# Side-chain replacements in a minibinder for a Bacteroides DUF3876 protein

The target is a DUF3876 domain-containing protein from Bacteroides, possibly just one domain of it.

Target sequence: MKANRRFPVRNICGSWKSNLHSPPVQVFHDGRNFCLAIIYHPDTVIVNKIQQTGRGVSVDLFGEILLGYDEEKDILYLSTEGEYVRTDEL

Starting binder, 91 residues: MSFSLLSLLEEYIKNKRKSEGELAYEVLVYHLDKLEEGIEEKDPEKFEHHFGKIMSQFQEMEEKGWEELEDLLERDGYYERLEELEDIFNQ

Structure prediction before any mutation:
């Protein structure tokens, strides 16, 4: 396992595309908190704030999703969705 | 597609105006649509992925008691739709 469960959340801001069948995600700062948006459709986008706890970095979207980040490869991991690569186009 | 910051904030506000059951319903409908795409494309990995997501969401519905989600699924015939798609896949 190469992904780090603790990392500066600012480093994962941007747009991310799944290598499999999971919907794309965007990580952004809303002026107060870092947030993760899961983009199922243009009309169905689910957003919540990212939490940093003793267990690491997570977001609550119908259950806890743990985040991991491999800084060397620039790969984002979501526990329920798998691997994501950074993209400029979603 | 990539969303602007303003668009993402607008979506966040929309989320807060919906119940958890309403949000779960929208996500489940997305997975049902993708399930059907898997059948049309003859892509069993896609079908199995989205079927697993639907089953996980039903498990959460039972644990969380999302009555609104249950009502919406019954109203819109999605239980019948899921059964039909599963039957087609297993032929």
């Amino acid at each position: 396992m190469k992904a780090n469960r603790r990392f500066p959340v600012r480093n994962i801001c941007g747009s991310w595309k799944s290598n499999l069948h999971s919907p794309p995600v965007q990580v952004f700062h809303d002026g107060r908190n870092f947030c993760l948006a899961i983009i199922y459709h243009p009309d169905t986008v689910i957003v919540n704030k990212i939490q940093q706890t003793g267990r690491g970095v997570s977001v609550d979207l119908f259950g806890e999703i743990l985040l991991g980040y491999d800084e060397e490869k620039d790969i984002l991991y979501l526990s329920t969705e798998g691997e994501y690569v950074r993209t400029d186009e979603l | 597609m990539s969303f602007s910051l303003l668009s993402l904030l607008e979506e966040y506000i929309k989320n807060k105006r919906k119940s958890e059951g309403e949000l779960a319903y929208e996500v489940l409908v997305y997975h049902l649509d993708k399930l059907e795409e898997g059948i049309e494309e003859k892509d069993p990995e896609k079908f199995e992925h989205h079927f697993g997501k639907i089953m996980s969401q039903f498990q959460e519905m039972e644990e969380k008691g999302w009555e609104e989600l249950e009502d919406l699924l019954e109203r819109d015939g999605y239980y019948e739709r899921l059964e039909e798609l599963e039957d087609i896949f297993n032929q």

The site spans target strands carrying Gln26, Phe28, Tyr40, Val45 and Val47, and loops carrying His21, Asp30 and Phe62. All structures and binding effects here are computed, not measured. Each variant is built on and compared with the template, the best design so far. Replacements are always in the binder.

1. Leu23 to Phe, Tyr30 to Trp and Trp66 to Val alter contacts with target Ile46 and Phe62, Tyr40, and Phe62, respectively. Compared with the template, the variant shows a large loss of predicted affinity. Trp30 adds a backbone hydrogen bond to target Tyr40, but Val66 and Ala24 lose target Phe62. Poorer cover of that ring may contribute.

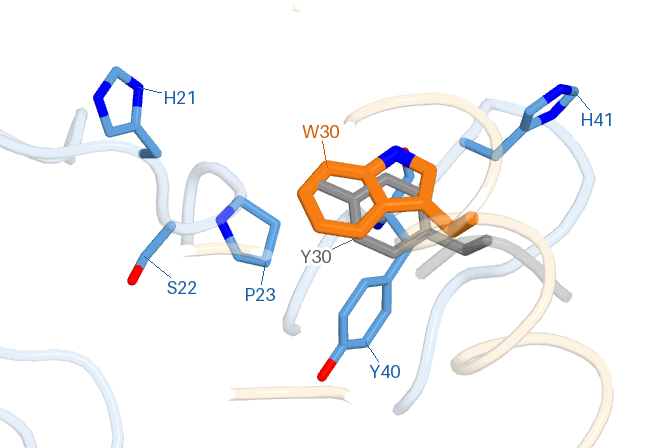
Tyr30 to Trp near target Pro23 and Tyr40, with the old side chain gray, the new one orange and target residues blue. These views use one predicted model apiece and draw its polar contacts as dashes; only those that persist from model to model count as bonds in the text.

2. Leu9 to Val shortens a first-helix side chain resting against target Asp30. Binding is predicted to stay about the same, and the template stands. Valine only grazes target Phe28 and Asp30, suggesting that leucine's full reach is dispensable.

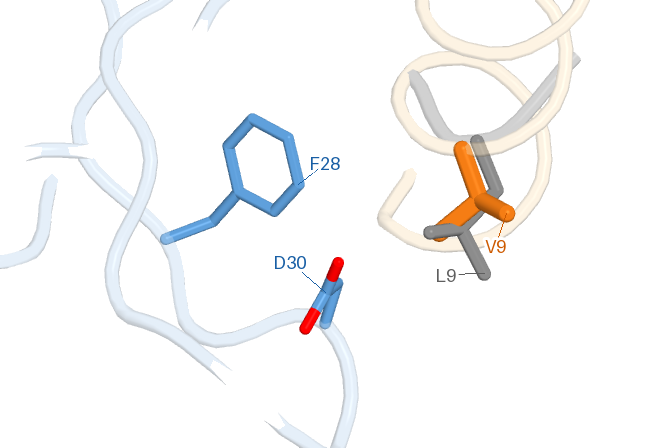
Leu9 to Val, with target Phe28 and Asp30.

3. Tyr12 to Asp removes a ring lying against target Cys35, Val47 and Asn48, while Lys53 to Gln alters a residue bonded to target Glu81 and the Thr80 backbone. The computed result is a loss relative to the template. Asp12 retains only target Val47 and sits near the like-charged target Asp30. Gln53 keeps the hydrogen bond without the salt bridge. Either change could be costly.

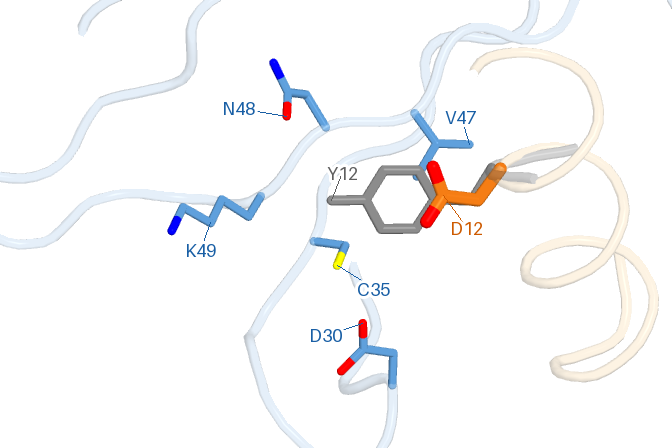
Tyr12 to Asp, with target Asp30, Cys35 and Val47.

4. Glu20 to Lys, Val27 to Ile and His49 to Ser change residues touching target Phe62, the Tyr40/Ile46/Phe62 patch, and His21, respectively. The predicted verdict is reduced binding. All keep their partners, and binder His50 gains target His21, so the contacts do not explain the loss.

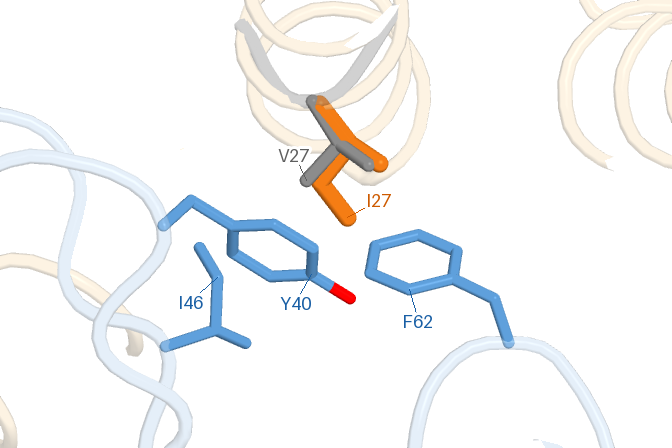
Val27 to Ile, with target Tyr40, Ile46 and Phe62.

5. Tyr12 to Trp enlarges the ring on target Cys35 and Val47, and Lys53 to Arg changes the partner of target Thr80 and Glu81. Modelled affinity falls below the template's. Trp12 touches more of the target, while Arg53 keeps the salt bridge but loses the Thr80 hydrogen bond. Broader contact apparently need not mean a better fit.

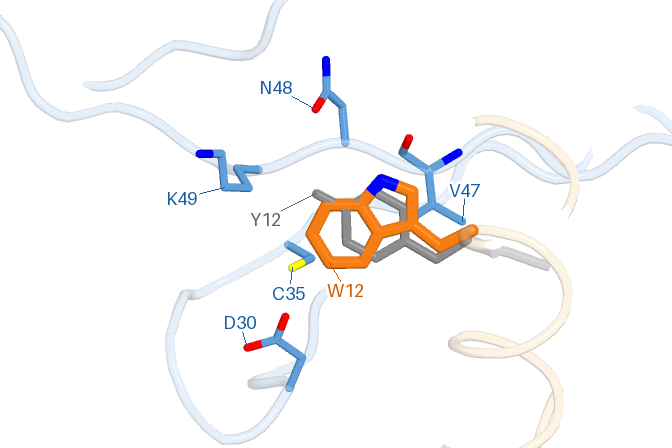
Tyr12 to Trp, with target Cys35, Val47 and Lys49.

6. Met1 to Asp, Tyr12 to Glu and Val27 to Trp replace residues on target Pro42 and Leu90, Cys35 and Val47, and Tyr40, Ile46 and Phe62, respectively. Binding is predicted to weaken sharply. Asp1 hardly reaches the target, Glu12 approaches target Asp30, and Glu20 and Trp66 lose target Phe62. Charge repulsion and crowding by Trp27 are plausible causes.

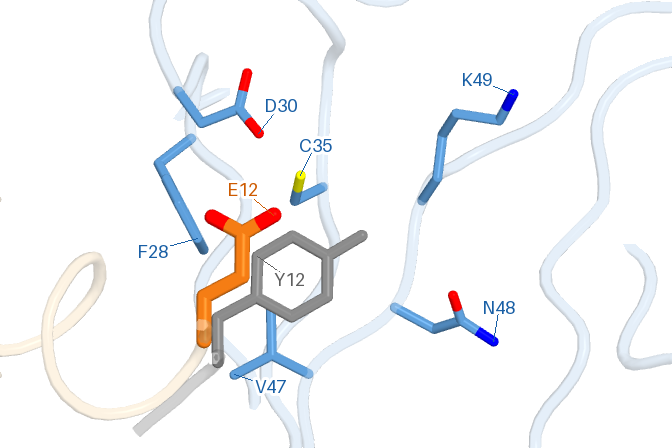
Tyr12 to Glu, with target Asp30, Cys35 and Val47.

7. Leu9 to Ala and Tyr12 to Ala trim the side chains on target Asp30 and on Cys35, Val47 and Asn48. The computed result is weaker binding than the template's. Ala9 makes no lasting contact and Ala12 reaches only target Val47, probably leaving this surface underfilled.

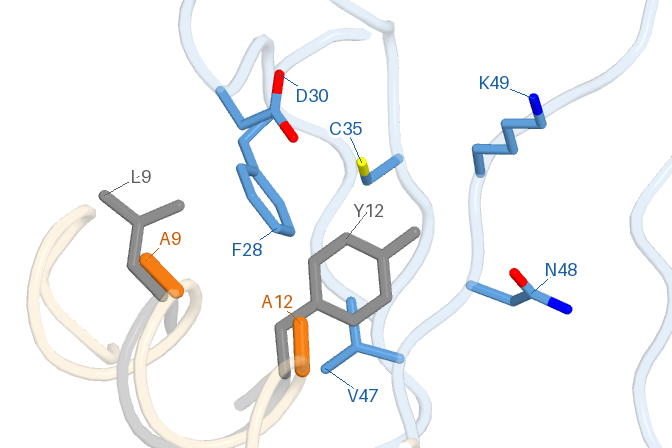
Tyr12 to Ala and Leu9 to Ala, with target Asp30, Cys35 and Val47.

8. Glu11 to Phe changes a first-helix residue on target Val45, and Asp76 to Asn changes a fourth-helix residue with no stable target contact. The predicted verdict is improved binding, and this variant becomes the template. Phe11 also lies on target Val45, where a nonpolar ring probably suits better than a carboxylate. Asn76 makes no lasting contact, but its share is not isolated.

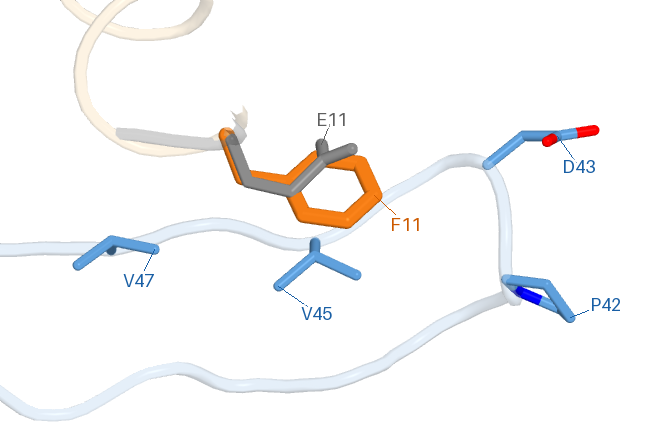
Glu11 to Phe, with target Asp43 and Val45.

9. Phe3 to Met alters a loop residue on target Ile39, Pro42 and Val45. It comes with Asn15 to Gln, at hydrogen bonds to the target Val45 and Val47 backbone, and Tyr30 to Phe, against target Tyr40 and His41. Predicted affinity drops relative to the template. The new residues lose target Pro42, the Val45 bond and His41, respectively, and none can be singled out.

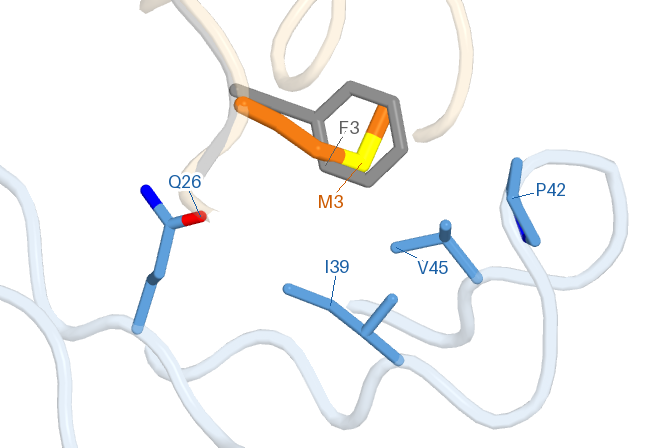
Phe3 to Met, with target Ile39, Pro42 and Val45.

10. Asn15 to Thr changes the residue hydrogen-bonded to the target Val45 and Val47 backbone. It is predicted to strengthen binding and joins the template. Thr15 keeps only the Val47 bond, while binder Ser2 gains one to target Ser15. Since the longer glutamine also kept that Val47 bond, threonine's advantage may lie in its compact shape.

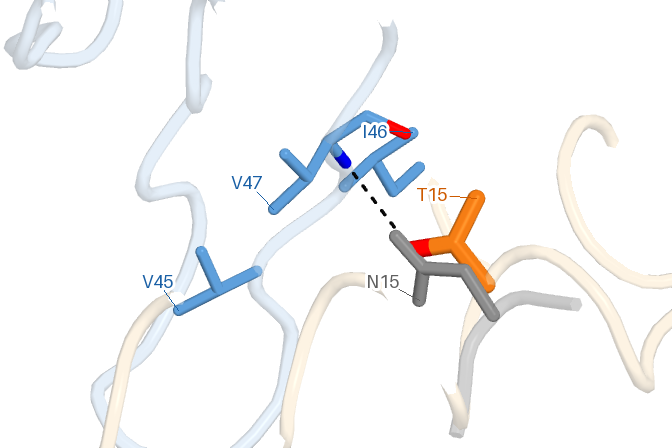
Asn15 to Thr, with target Val45, Ile46 and Val47.

11. Met1 to Gln and Glu20 to Asn change residues now marginal to the interface, while Val27 to Glu changes one against target Tyr40 and Phe62. The modelled result is a loss relative to the template. Glu27 brings charge against those rings and near target Glu81, whose salt bridge with binder Lys53 disappears. This suggests that an acid is poorly suited here.

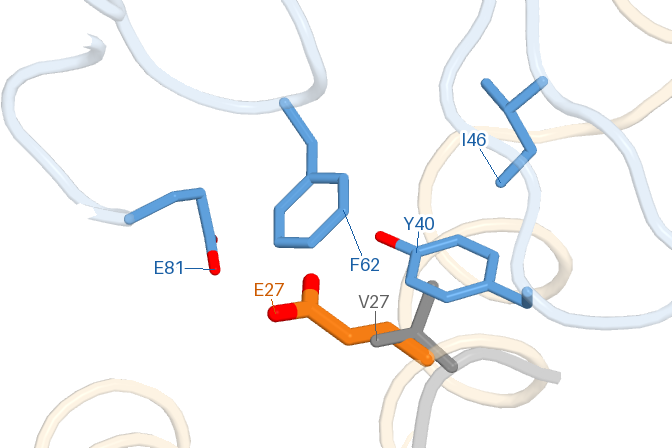
Val27 to Glu, with target Tyr40, Phe62 and Glu81.

12. Leu9 to Glu replaces the contact with target Asp30, and Lys18 to Met changes a loop residue with no stable partner. The predicted verdict is greatly reduced binding. Neither new residue holds a contact, and binder Ser2 and Phe3 lose their hydrogen bonds to the target. Repulsion from target Asp30 may displace this end of the binder.

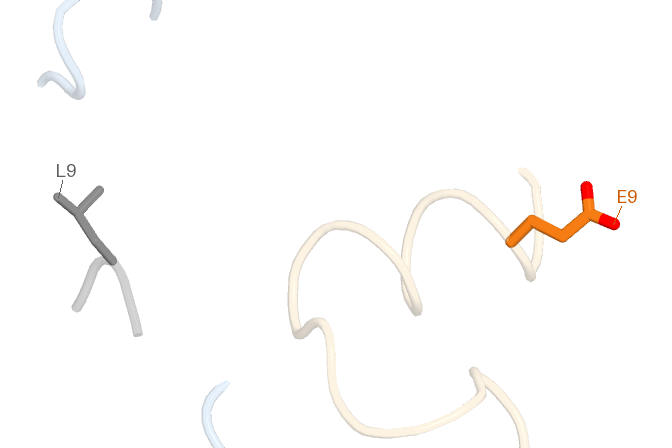
Leu9 to Glu, with the old binder overlaid on the new pose and no target residue near enough to draw.

13. Tyr12 to Phe removes the hydroxyl from the ring on target Cys35 and Val47, and Lys53 to Ile removes the amine bonded to target Thr80 and Glu81. Predicted affinity falls far below the template's. The binder cannot be placed reliably, so contacts offer no explanation, and either lost polar group could matter.

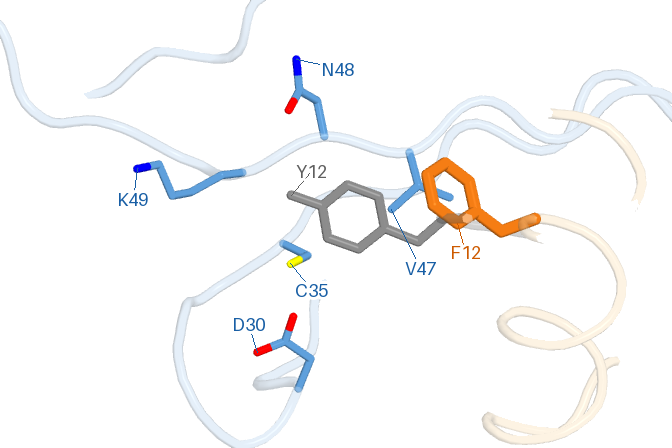
Tyr12 to Phe, with target Asp30, Cys35 and Val47.

14. Phe3 to His changes the ring on target Ile39, Pro42 and Val45, while Lys46 to Tyr and His49 to Asn change third-helix residues against target His21. Binding is predicted to weaken. His3 hydrogen-bonds to the target Pro42 backbone and Tyr46 stays on His21, but Asn49 loses contact. That loss, or polarity on a nonpolar patch, may outweigh the new bond.

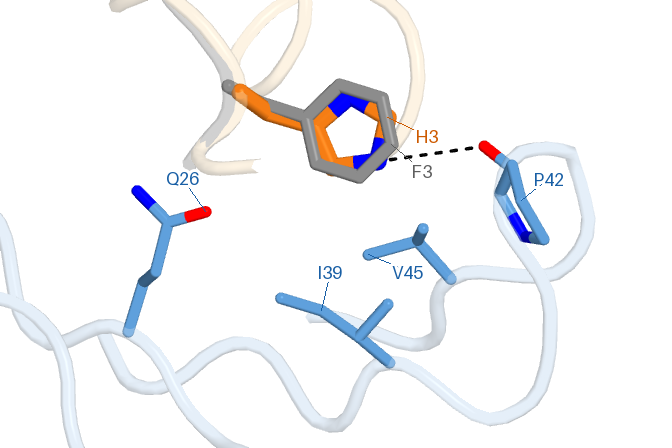
Phe3 to His, with target Ile39, Pro42 and Val45.

15. Leu5 to Gly removes a side chain on target Phe28, and Glu60 to Ala shortens one that brushes target Phe62. The computed result is a large loss relative to the template. Both contacts vanish, as do the hydrogen bonds from binder Ser2 and Phe3. Glycine probably uncovers the target ring and loosens the start of the first helix.

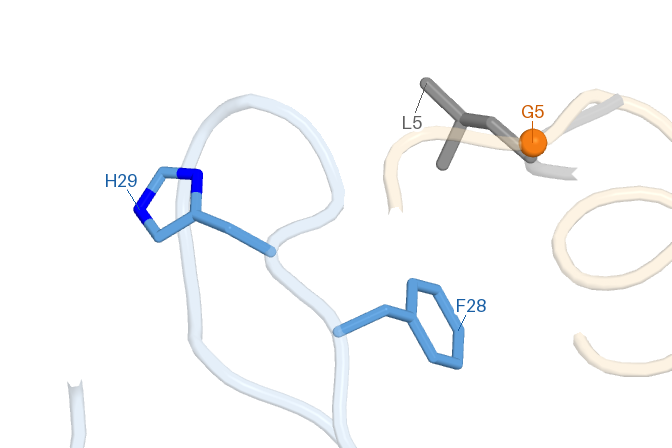
Leu5 to Gly, with target Phe28 and His29.

16. Phe3 to Leu changes the residue on target Ile39, Pro42 and Val45, alongside Lys16 to Glu and Ser56 to Arg, at positions without stable contacts. The predicted verdict is improved binding, and all three enter the template. Leu3 keeps target Ile39, Val45 and the backbone bond to Gln26, while Glu16 and Arg56 remain without partners. Binder Glu20 and Glu60 settle against target Phe62, and Tyr30 against Pro23, suggesting better overall seating that no single replacement can be credited with.

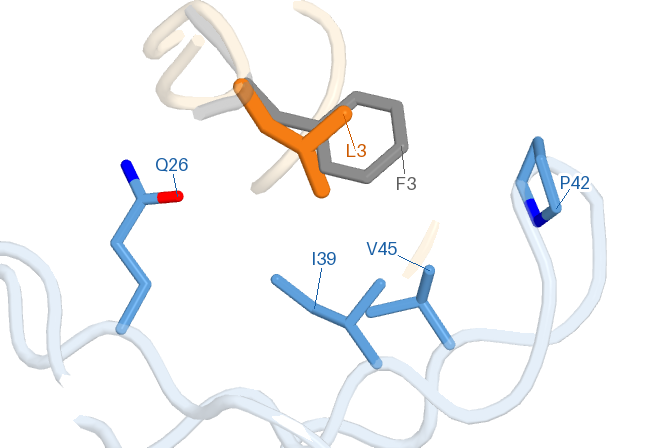
Phe3 to Leu, with target Gln26, Ile39 and Val45.

17. Phe11 to Arg replaces the ring on target Asp43 and Val45, and Glu20 to Leu changes a contact with target Phe62. The variant shows a large loss of modelled affinity against the template. Both keep a partner, and Arg11 bonds to the target Pro42 backbone, but binder Tyr30 and Asp33 lose target His41. Position 11 may again be favoring a nonpolar ring, though Leu20 could share responsibility.

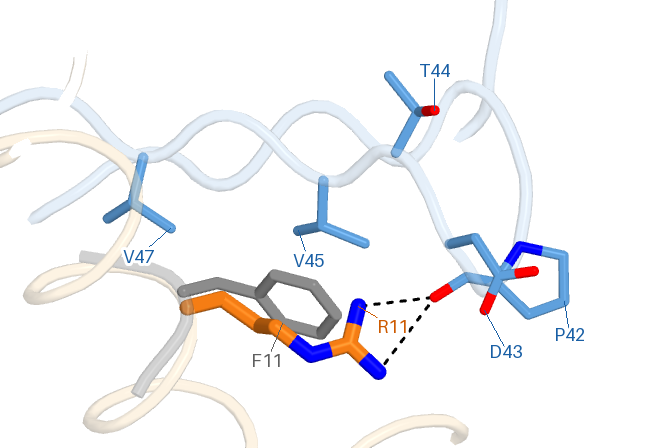
Phe11 to Arg, with target Pro42, Asp43 and Val45.

18. Lys46 to Tyr, on its own, changes a contact with target His21. It is predicted to weaken binding sharply. Tyr46 still touches that histidine, but the contacts of Glu20 and Glu60 with target Phe62 and of Tyr30 with target Pro23 disappear. The bulky ring may shift the binder, or the lysine's charge may be missed.

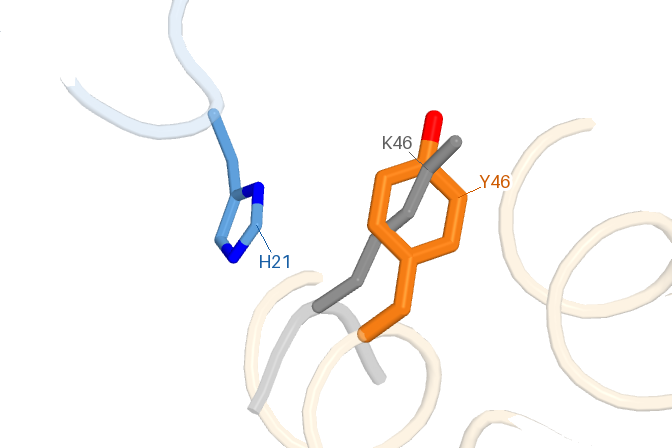
Lys46 to Tyr, with target His21.

The best design is variant 16, predicted to bind far better than the starting binder, with a confidently modelled interface. It carries Phe3 to Leu, Glu11 to Phe, Asn15 to Thr, Lys16 to Glu, Ser56 to Arg and Asp76 to Asn.

Final sequence: MSLSLLSLLEFYIKTERKSEGELAYEVLVYHLDKLEEGIEEKDPEKFEHHFGKIMRQFQEMEEKGWEELEDLLERNGYYERLEELEDIFNQ

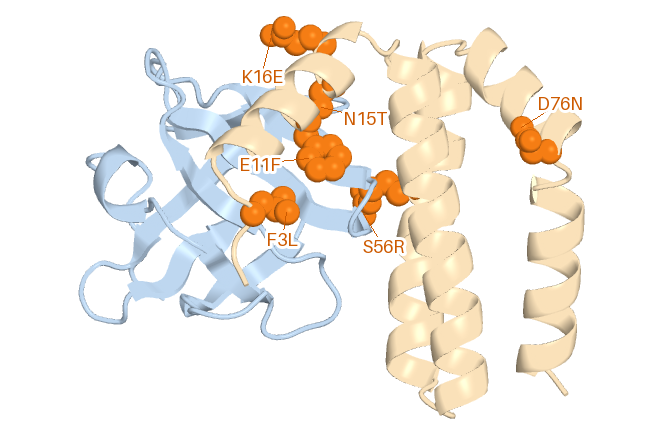
The final complex, with the target pale blue, the binder pale orange and side chains that differ from the start as orange spheres.

The predictions favor nonpolar cover of the target's strands: binder Leu3 and Phe11 on target Val45, Leu5 and Leu8 on Phe28, and Tyr12 on Cys35 and Val47. Position 9 accepts leucine or valine, and position 15 favors a compact threonine bonded to the target Val47 backbone. Around target Tyr40 and Phe62, they favor keeping Leu23, Val27, Tyr30 and Trp66, with Lys46 against target His21 and Lys53 pairing with target Thr80 and Glu81.

They disfavor acids at binder positions 9 and 12, near target Asp30, and at 27, near target Glu81, as well as glycine at 5 and tyrosine at 46. Only the preferences for Thr15 and against Tyr46, and the tolerance of Val9, rest on single replacements; the rest are inferred from combined replacements and modelled contacts.